Researcher: The target is a DinB family protein from Flavobacterium: MIHFYAYQIEEIIKETKKSHLININWDYSFKSSADKWSKSEVMGHLIDSAINNLRRFTESQFSEKPYLVTAYNQDELVRVNKYQKKKFEDLLKLWCQLNKQIAFILKDVSEEQLKTKINLYDLSICDLEFLIEDYITHMRHHLKQIFEE

The starting design is a 94-residue minibinder: SRYDPDLVARLRAEGVDNLADNWEWLLDKLPHLSPEIAEELLQSQRAVVERKLRALRADPDYDPRSPRYQAIDDAYEAAIRQIELRIADARRRA

Backbone model:
């Protein structure tokens, strides 16, 4: 049973909501320079990560194997989605709902499905379990960037 | 104590950073969990480590005489032992 990853994501959602409430009066739109993302833009990047990985985690279960993963342009997506102009609360709500859905589908992924071969953009091969672990690691990294830096 | 305070460092030294991160996170959560939930999470983490150990040993390049493979294998076995100790502790408190 792969409840471990779903449980981690659900706990991260709870912790993130608490961190926002503790820091409710922060200026999440502050930019220290034009070249650096604001806290809102970092949350937007996490939304883009959730959208792309929800697709990967679901499509890999029924697609031809190895499942091909394509890169996405993170800077352009953050710009075009205009995350800098959105309220942090609205970004947090979207991020929470996307991750609730990811956690929901991960509860039922079997050990056999975790072995699904993934063809990464650089032509290397990994499996679905690595992709799930990498998703969680990336999410934790950026949440620290928002709330601990 | 039977707990290994160096396990995270050993896992990172062997390049198993995701497992080290998972273990570090789990250790932070355990004191705040009921014994029943703690055991469920520990059982799930043991399954993760056991899958990784099986994959390591099934690798065509795996060599049990190589010091590198021995170090990685030993780190996984140590993680399993540490998880099992904590499962036993959770069951006693249940």
């Amino acid at each position: 049973m792969i409840h471990f990853y779903a449980y981690q994501i659900e706990e991260i959602i709870k912790e993130t909501k608490k961190s926002h409430l503790i820091n409710i009066n922060w200026d999440y739109s502050f930019k220290s320079s034009a070249d650096k993302w604001s806290k809102s833009e970092v949350m937007g990047h996490l939304i883009d990560s959730a959208i792309n990985n929800l697709r990967r985690f679901t499509e890999s279960q029924f697609s031809e194997k190895p499942y091909l993963v394509t890169a996405y342009n993170q800077d352009e997506l953050v710009r075009v989605n205009k995350y800098q102009k959105k309220k942090f609360e609205d970004l947090l709500k979207l991020w929470c709902q996307l991750n609730k859905q990811i956690a929901f589908i991960l509860k039922d992924v079997s050990e056999e499905q975790l072995k699904t071969k993934i063809n990464l953009y650089d032509l290397s091969i990994c499996d679905l379990e690595f992709l799930i672990e990498d998703y969680i690691t990336h999410m934790r990294h950026h949440l620290k960037q928002i709330f601990e830096e | 104590s039977r707990y290994d305070p160096d396990l995270v460092a050993r896992l990172r030294a062997e390049g198993v950073d995701n497992l080290a991160d998972n273990w570090e996170w789990l250790l932070d959560k355990l004191p705040h969990l009921s014994p029943e939930i703690a055991e469920e999470l520990l059982q799930s983490q043991r399954a993760v480590v056991e899958r990784k150990l099986r994959a390591l040993r099934a690798d065509p390049d795996y060599d049990p005489r190589s010091p590198r493979y021995q170090a990685i294998d030993d780190a996984y076995e140590a993680a399993i032992r540490q998880i099992e100790l904590r499962i036993a502790d959770a069951r006693r408190r249940a």

How does it sit on the target?

Modeller: It uses its second and third helices. Binder N22, S44 and Q45 gather around target F4, while binder L41 and V48 meet target Y7 and Y5. Binder W25 lies against target Y7, Q8, E11 and R140, and binder N18 hydrogen-bonds to target T137. The binder's K29, R51 and K52 form salt bridges with target glutamates. All structures and binding effects here are computed, and none has been checked by experiment.

Researcher: Call the best design so far the template. In the first round, how is binding affected by L33Q?

Modeller: Negatively, by prediction. This binder loop position only grazes target Y7 as either leucine or glutamine, so the contacts don't explain the loss. The starting design remains the template.

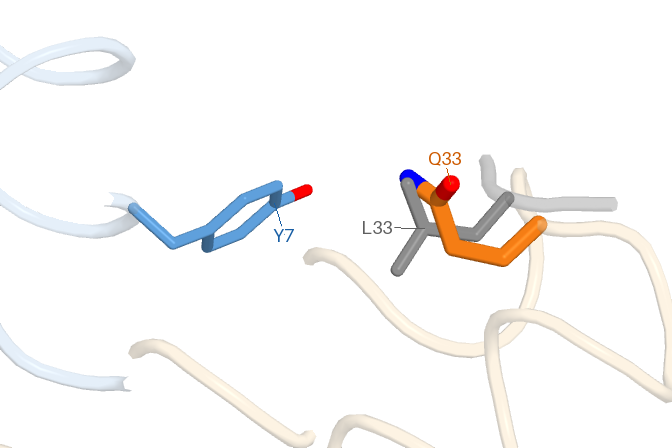
L33Q near target Y7, with the old side chain gray, the new one orange and the target residue blue. In every panel, a dashed line is a polar contact in that particular model; a bond that most other predictions lack is treated as absent in the text.

Researcher: Is the binder improved by N22Q?

Modeller: It appears so in the model. Glutamine keeps this helix 2 position against target F4 and adds a hydrogen bond to target E133, probably because its extra methylene lets the amide reach. Binder S44 also gains a bond to the backbone of F4. N22Q joins the template.

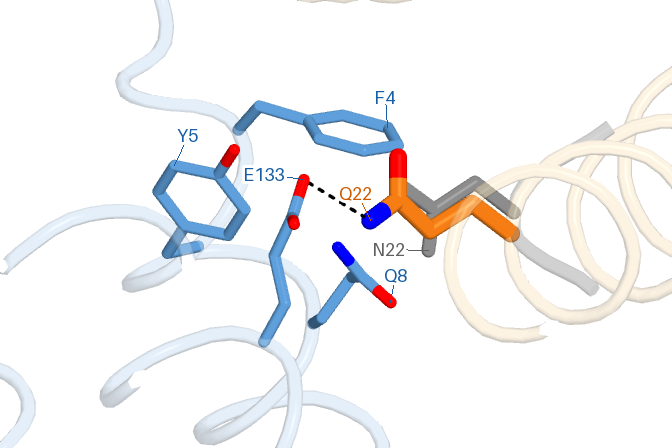
N22Q with target F4, Y5, Q8 and E133.

Researcher: What consequence does L41V have?

Modeller: Predicted binding becomes stronger. Both side chains touch target I2, F4 and Y7 from helix 3, and binder S44 actually loses hydrogen bonds to the target backbone, so the contacts offer no clear reason. Valine may fit more easily beside the aromatic rings. It is kept.

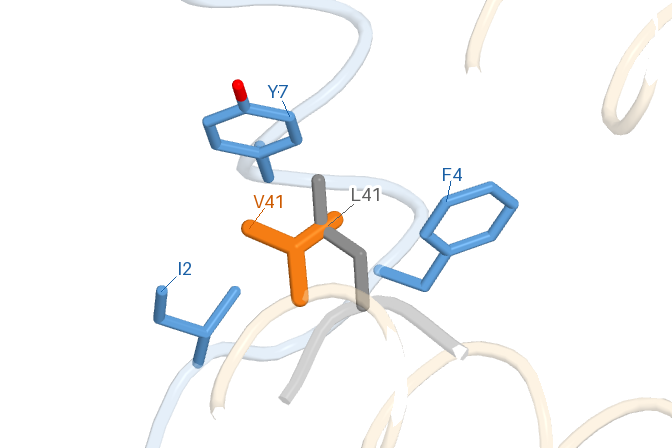
L41V with target I2, F4 and Y7.

Researcher: Quick check on Q45A with R51Y: gain, loss or wash?

Modeller: A predicted gain. On helix 3, alanine retains the contact with target F4. Tyrosine gives up arginine's salt bridges to target E111 and E129, but lies against both, reaches L114 and K115, and hydrogen-bonds to D127 and the L114 backbone. Binder Q22 also gains a bond to target Q8. The broader contact may help, though neither substitution is isolated. Both carry forward.

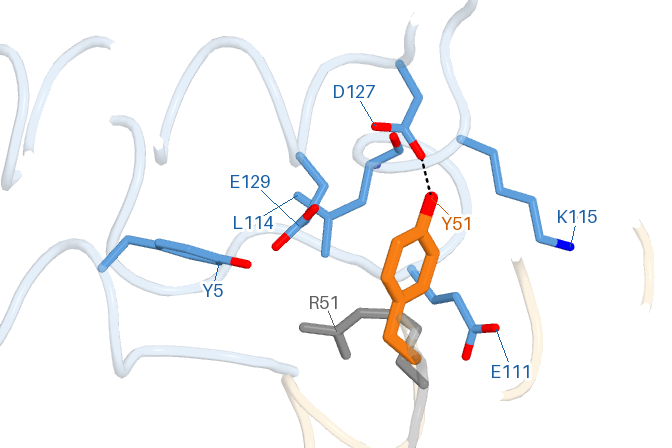
R51Y with target Y5, E111, L114, K115, D127 and E129.

Researcher: Is L26S with A45M enhancing, neutral or detrimental for affinity?

Modeller: Strongly detrimental, as modelled. Serine on helix 2 loses leucine's contact with target F4, while methionine still touches that ring. Binder Q22 loses its bonds to target Q8 and E133. Less hydrophobic cover, crowding by methionine, or both could be responsible. Neither is kept.

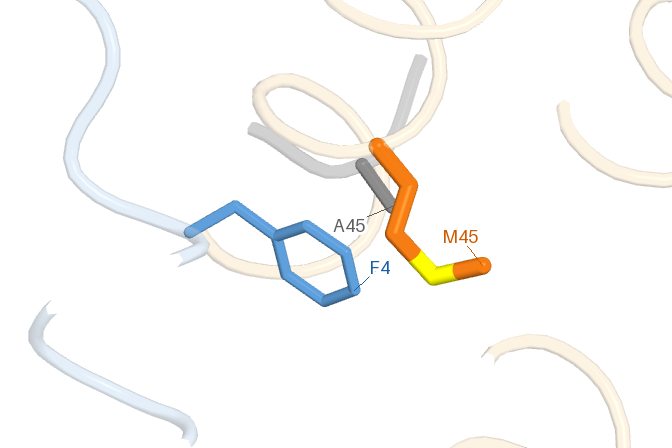
A45M with target F4.

Researcher: How does P67A affect binding?

Modeller: It doesn't really, according to the prediction. Neither proline nor alanine makes lasting contact with the target from this spot on helix 4. The template keeps proline.

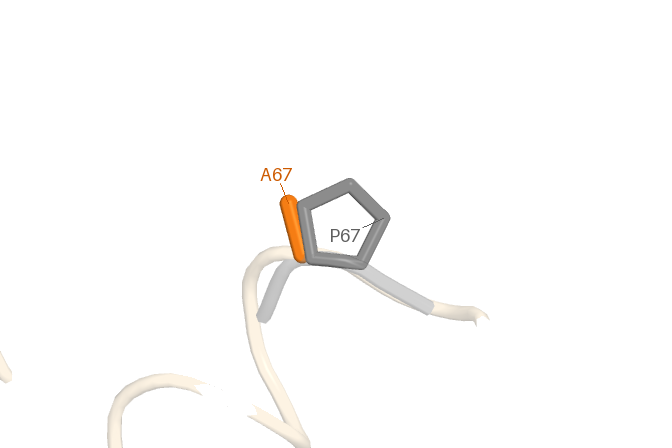
P67A, with no target residue close enough to draw.

Researcher: Do Q22V and V48L improve the binder?

Modeller: It appears not; modelled binding worsens sharply. Valine at 22 still touches target F4 and Q8, but its side chain cannot make glutamine's hydrogen bonds to Q8 and E133. Leucine at 48, on helix 3, keeps target Y5 but loses F4. The binder shifts, and its K29 loses the salt bridge to target E11. Either substitution could contribute, and both are dropped.

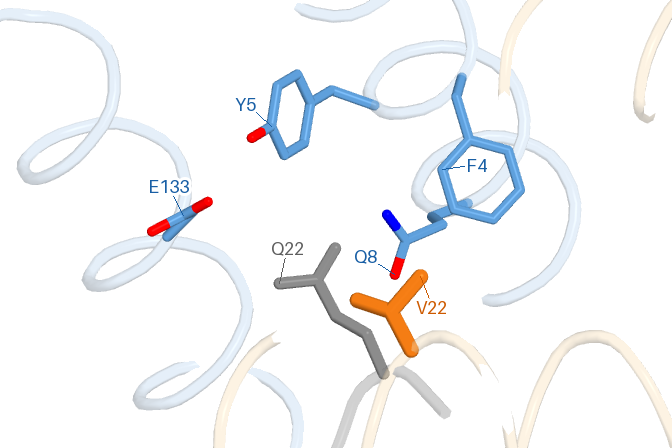
Q22V with target F4, Y5, Q8 and E133.

Researcher: What does V41L do to binding?

Modeller: It is expected to become weaker. Leucine meets target F4 and Y7 as valine does, but binder L26 loses contact with F4, and binder W25 loses a hydrogen bond to target E15. The larger side chain may disturb its neighbours, which fits the earlier round at this position. Valine stays.

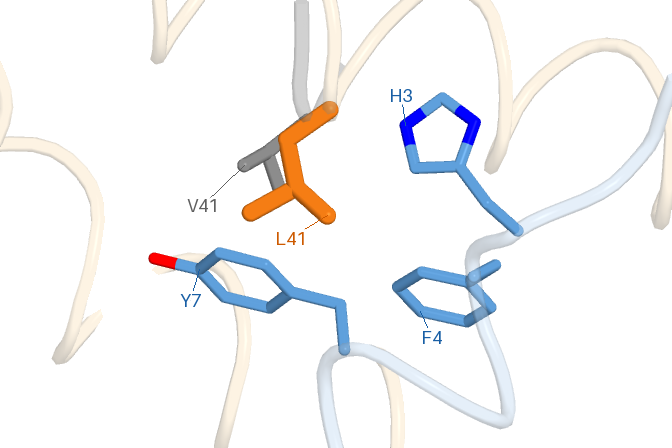
V41L with target H3, F4 and Y7.

Researcher: K29M: gain, loss or wash?

Modeller: A large predicted loss. Methionine still rests against target E11 from helix 2, but lysine's salt bridges to E11 and E15 disappear. Since the side chains are similar in size, the positive charge is probably what matters beside these acids. Lysine stays.

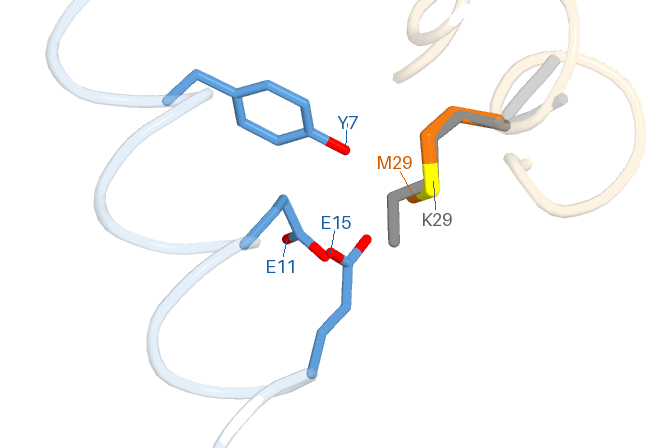
K29M with target Y7, E11 and E15.

Researcher: How would you classify A45G with K52E?

Modeller: As highly detrimental to predicted affinity. The variant has no reliable placement, so its contacts can't be read. In the template, A45 touches target F4, and K52, also on helix 3, pairs with target E129 and E133. Glutamate would probably repel those acids, while glycine removes a packing methyl group and may loosen the helix. The template is unchanged.

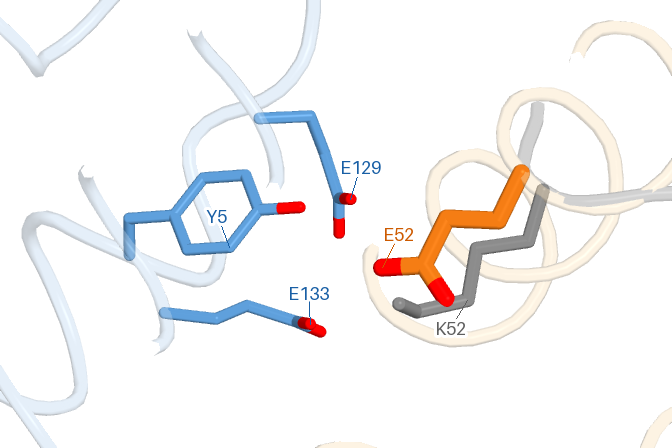
K52E laid onto the template's pose, with target Y5, E129 and E133.

Researcher: How is binding affected by W25Q with E40L?

Modeller: Very negatively in the prediction, which leaves the binder's position uncertain. The template's W25, on helix 2, spans target Y7, Q8, E11 and R140 and bonds to E15, whereas its E40, on helix 3, only brushes target H3. Losing the broad indole ring is the likelier cause, but this round doesn't isolate it. Neither is retained.

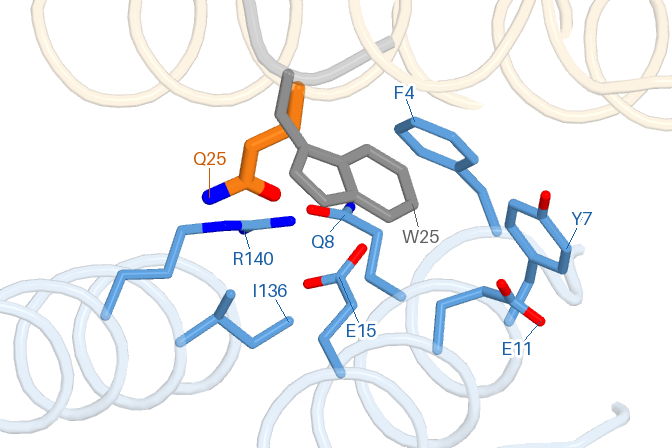
W25Q laid onto the template's pose, with target F4, Y7, Q8, E11, E15, I136 and R140.

Researcher: Is the binder improved by S44E with Y51A?

Modeller: Apparently not; computed binding is far worse. On helix 3, serine hydrogen-bonds to the backbone of target H3 and F4. Glutamate touches both but keeps only the bond to H3. Alanine at 51 reaches just target E111, losing tyrosine's wider packing and hydrogen bonds. Both changes plausibly cost something, and the template stands.

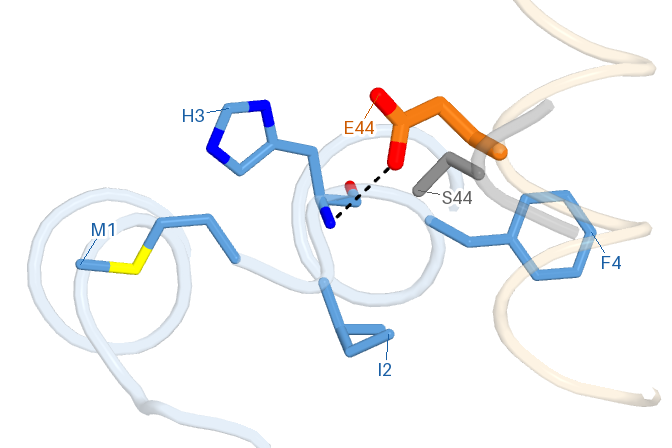
S44E with target M1, I2, H3 and F4.

Researcher: What follows from W25K with R54K?

Modeller: Predicted binding becomes much weaker, with no dependable arrangement of the complex. Lysine at 25 might seem suited to the nearby target acids, but it lacks tryptophan's flat surface. Binder R54, on helix 3, has a salt bridge to target E111 that lysine may or may not preserve. The effects can't be separated, and neither substitution is kept.

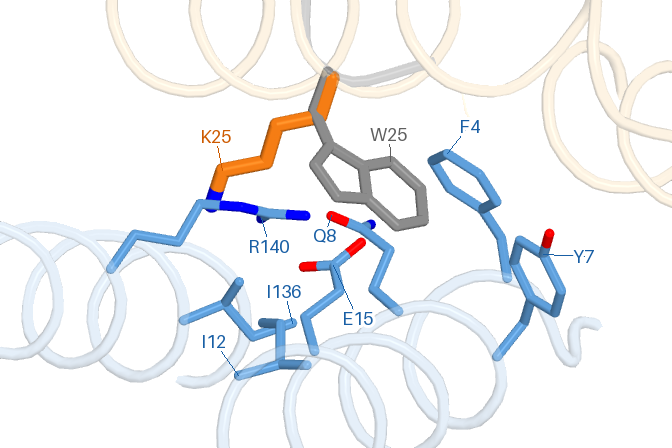
W25K laid onto the template's pose, with target F4, Y7, Q8, I12, E15, I136 and R140.

Researcher: V16L with Y51H: gain, loss or wash?

Modeller: A gain, as modelled. Loop position 16 has no persistent target contact either way. Histidine stays against target E111, L114 and K115, exchanging tyrosine's hydrogen bonds to D127 and the L114 backbone for bonds to E111 and E129. A compact polar ring may suit those glutamates, although V16L could contribute indirectly. Both enter the template.

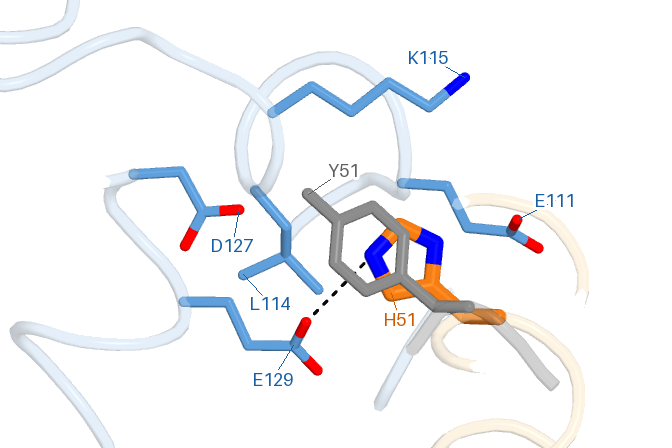
Y51H with target E111, L114, K115, D127 and E129.

Researcher: Is R54F enhancing, neutral or detrimental?

Modeller: Severely detrimental to expected affinity. Phenylalanine gives up the salt bridge to target E111 and merely skims K115. Binder H51 also loses its bond to E111, suggesting that arginine supports a small polar network there. Arginine stays.

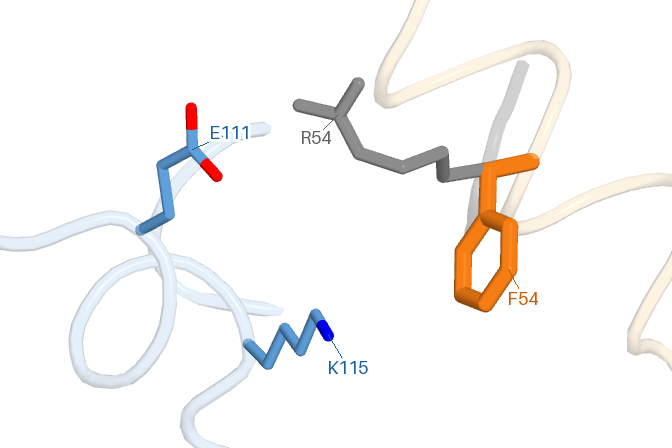
R54F with target E111 and K115.

Researcher: Which design is best overall?

Modeller: The one carrying V16L, N22Q, L41V, Q45A and R51H. It is predicted to bind far better than the start, with a confidently modelled interface: SRYDPDLVARLRAEGLDNLADQWEWLLDKLPHLSPEIAEEVLQSARAVVEHKLRALRADPDYDPRSPRYQAIDDAYEAAIRQIELRIADARRRA

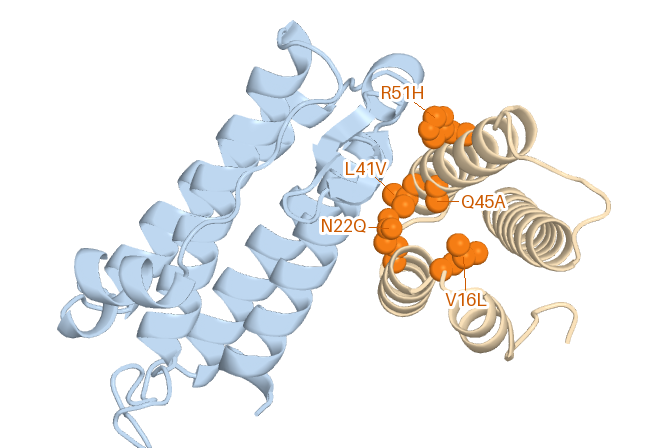
The final complex, with the target pale blue, the binder pale orange and side chains that differ from the start as orange spheres.

Researcher: What does this target want from a binder?

Modeller: The predictions favor close packing around target F4, Y5 and Y7, supplied mainly by binder W25, L26, V41, A45 and V48. That suggests a broad aromatic at 25 and aliphatic side chains at the others, with valine preferred over leucine at 41 and small residues at 44 and 45. Beside this patch, they favor glutamine at binder 22, whose amide reaches target Q8 and E133.

They also favor partners for the target's acids: binder K29 for E11 and E15, K52 for E129 and E133, R54 for E111, and a hydrogen-bonding ring at 51 for E111 and E129.

The clearest thing to avoid is trading the positive charge at binder 29 or 54 for a hydrophobic side chain. The predictions also argue against losing the ring at 25 or 51, the amide at 22 or the leucine at 26, and against acids at 44 or 52, glycine or methionine at 45, and leucine at 48. Those warnings are less certain, because each comes from paired substitutions.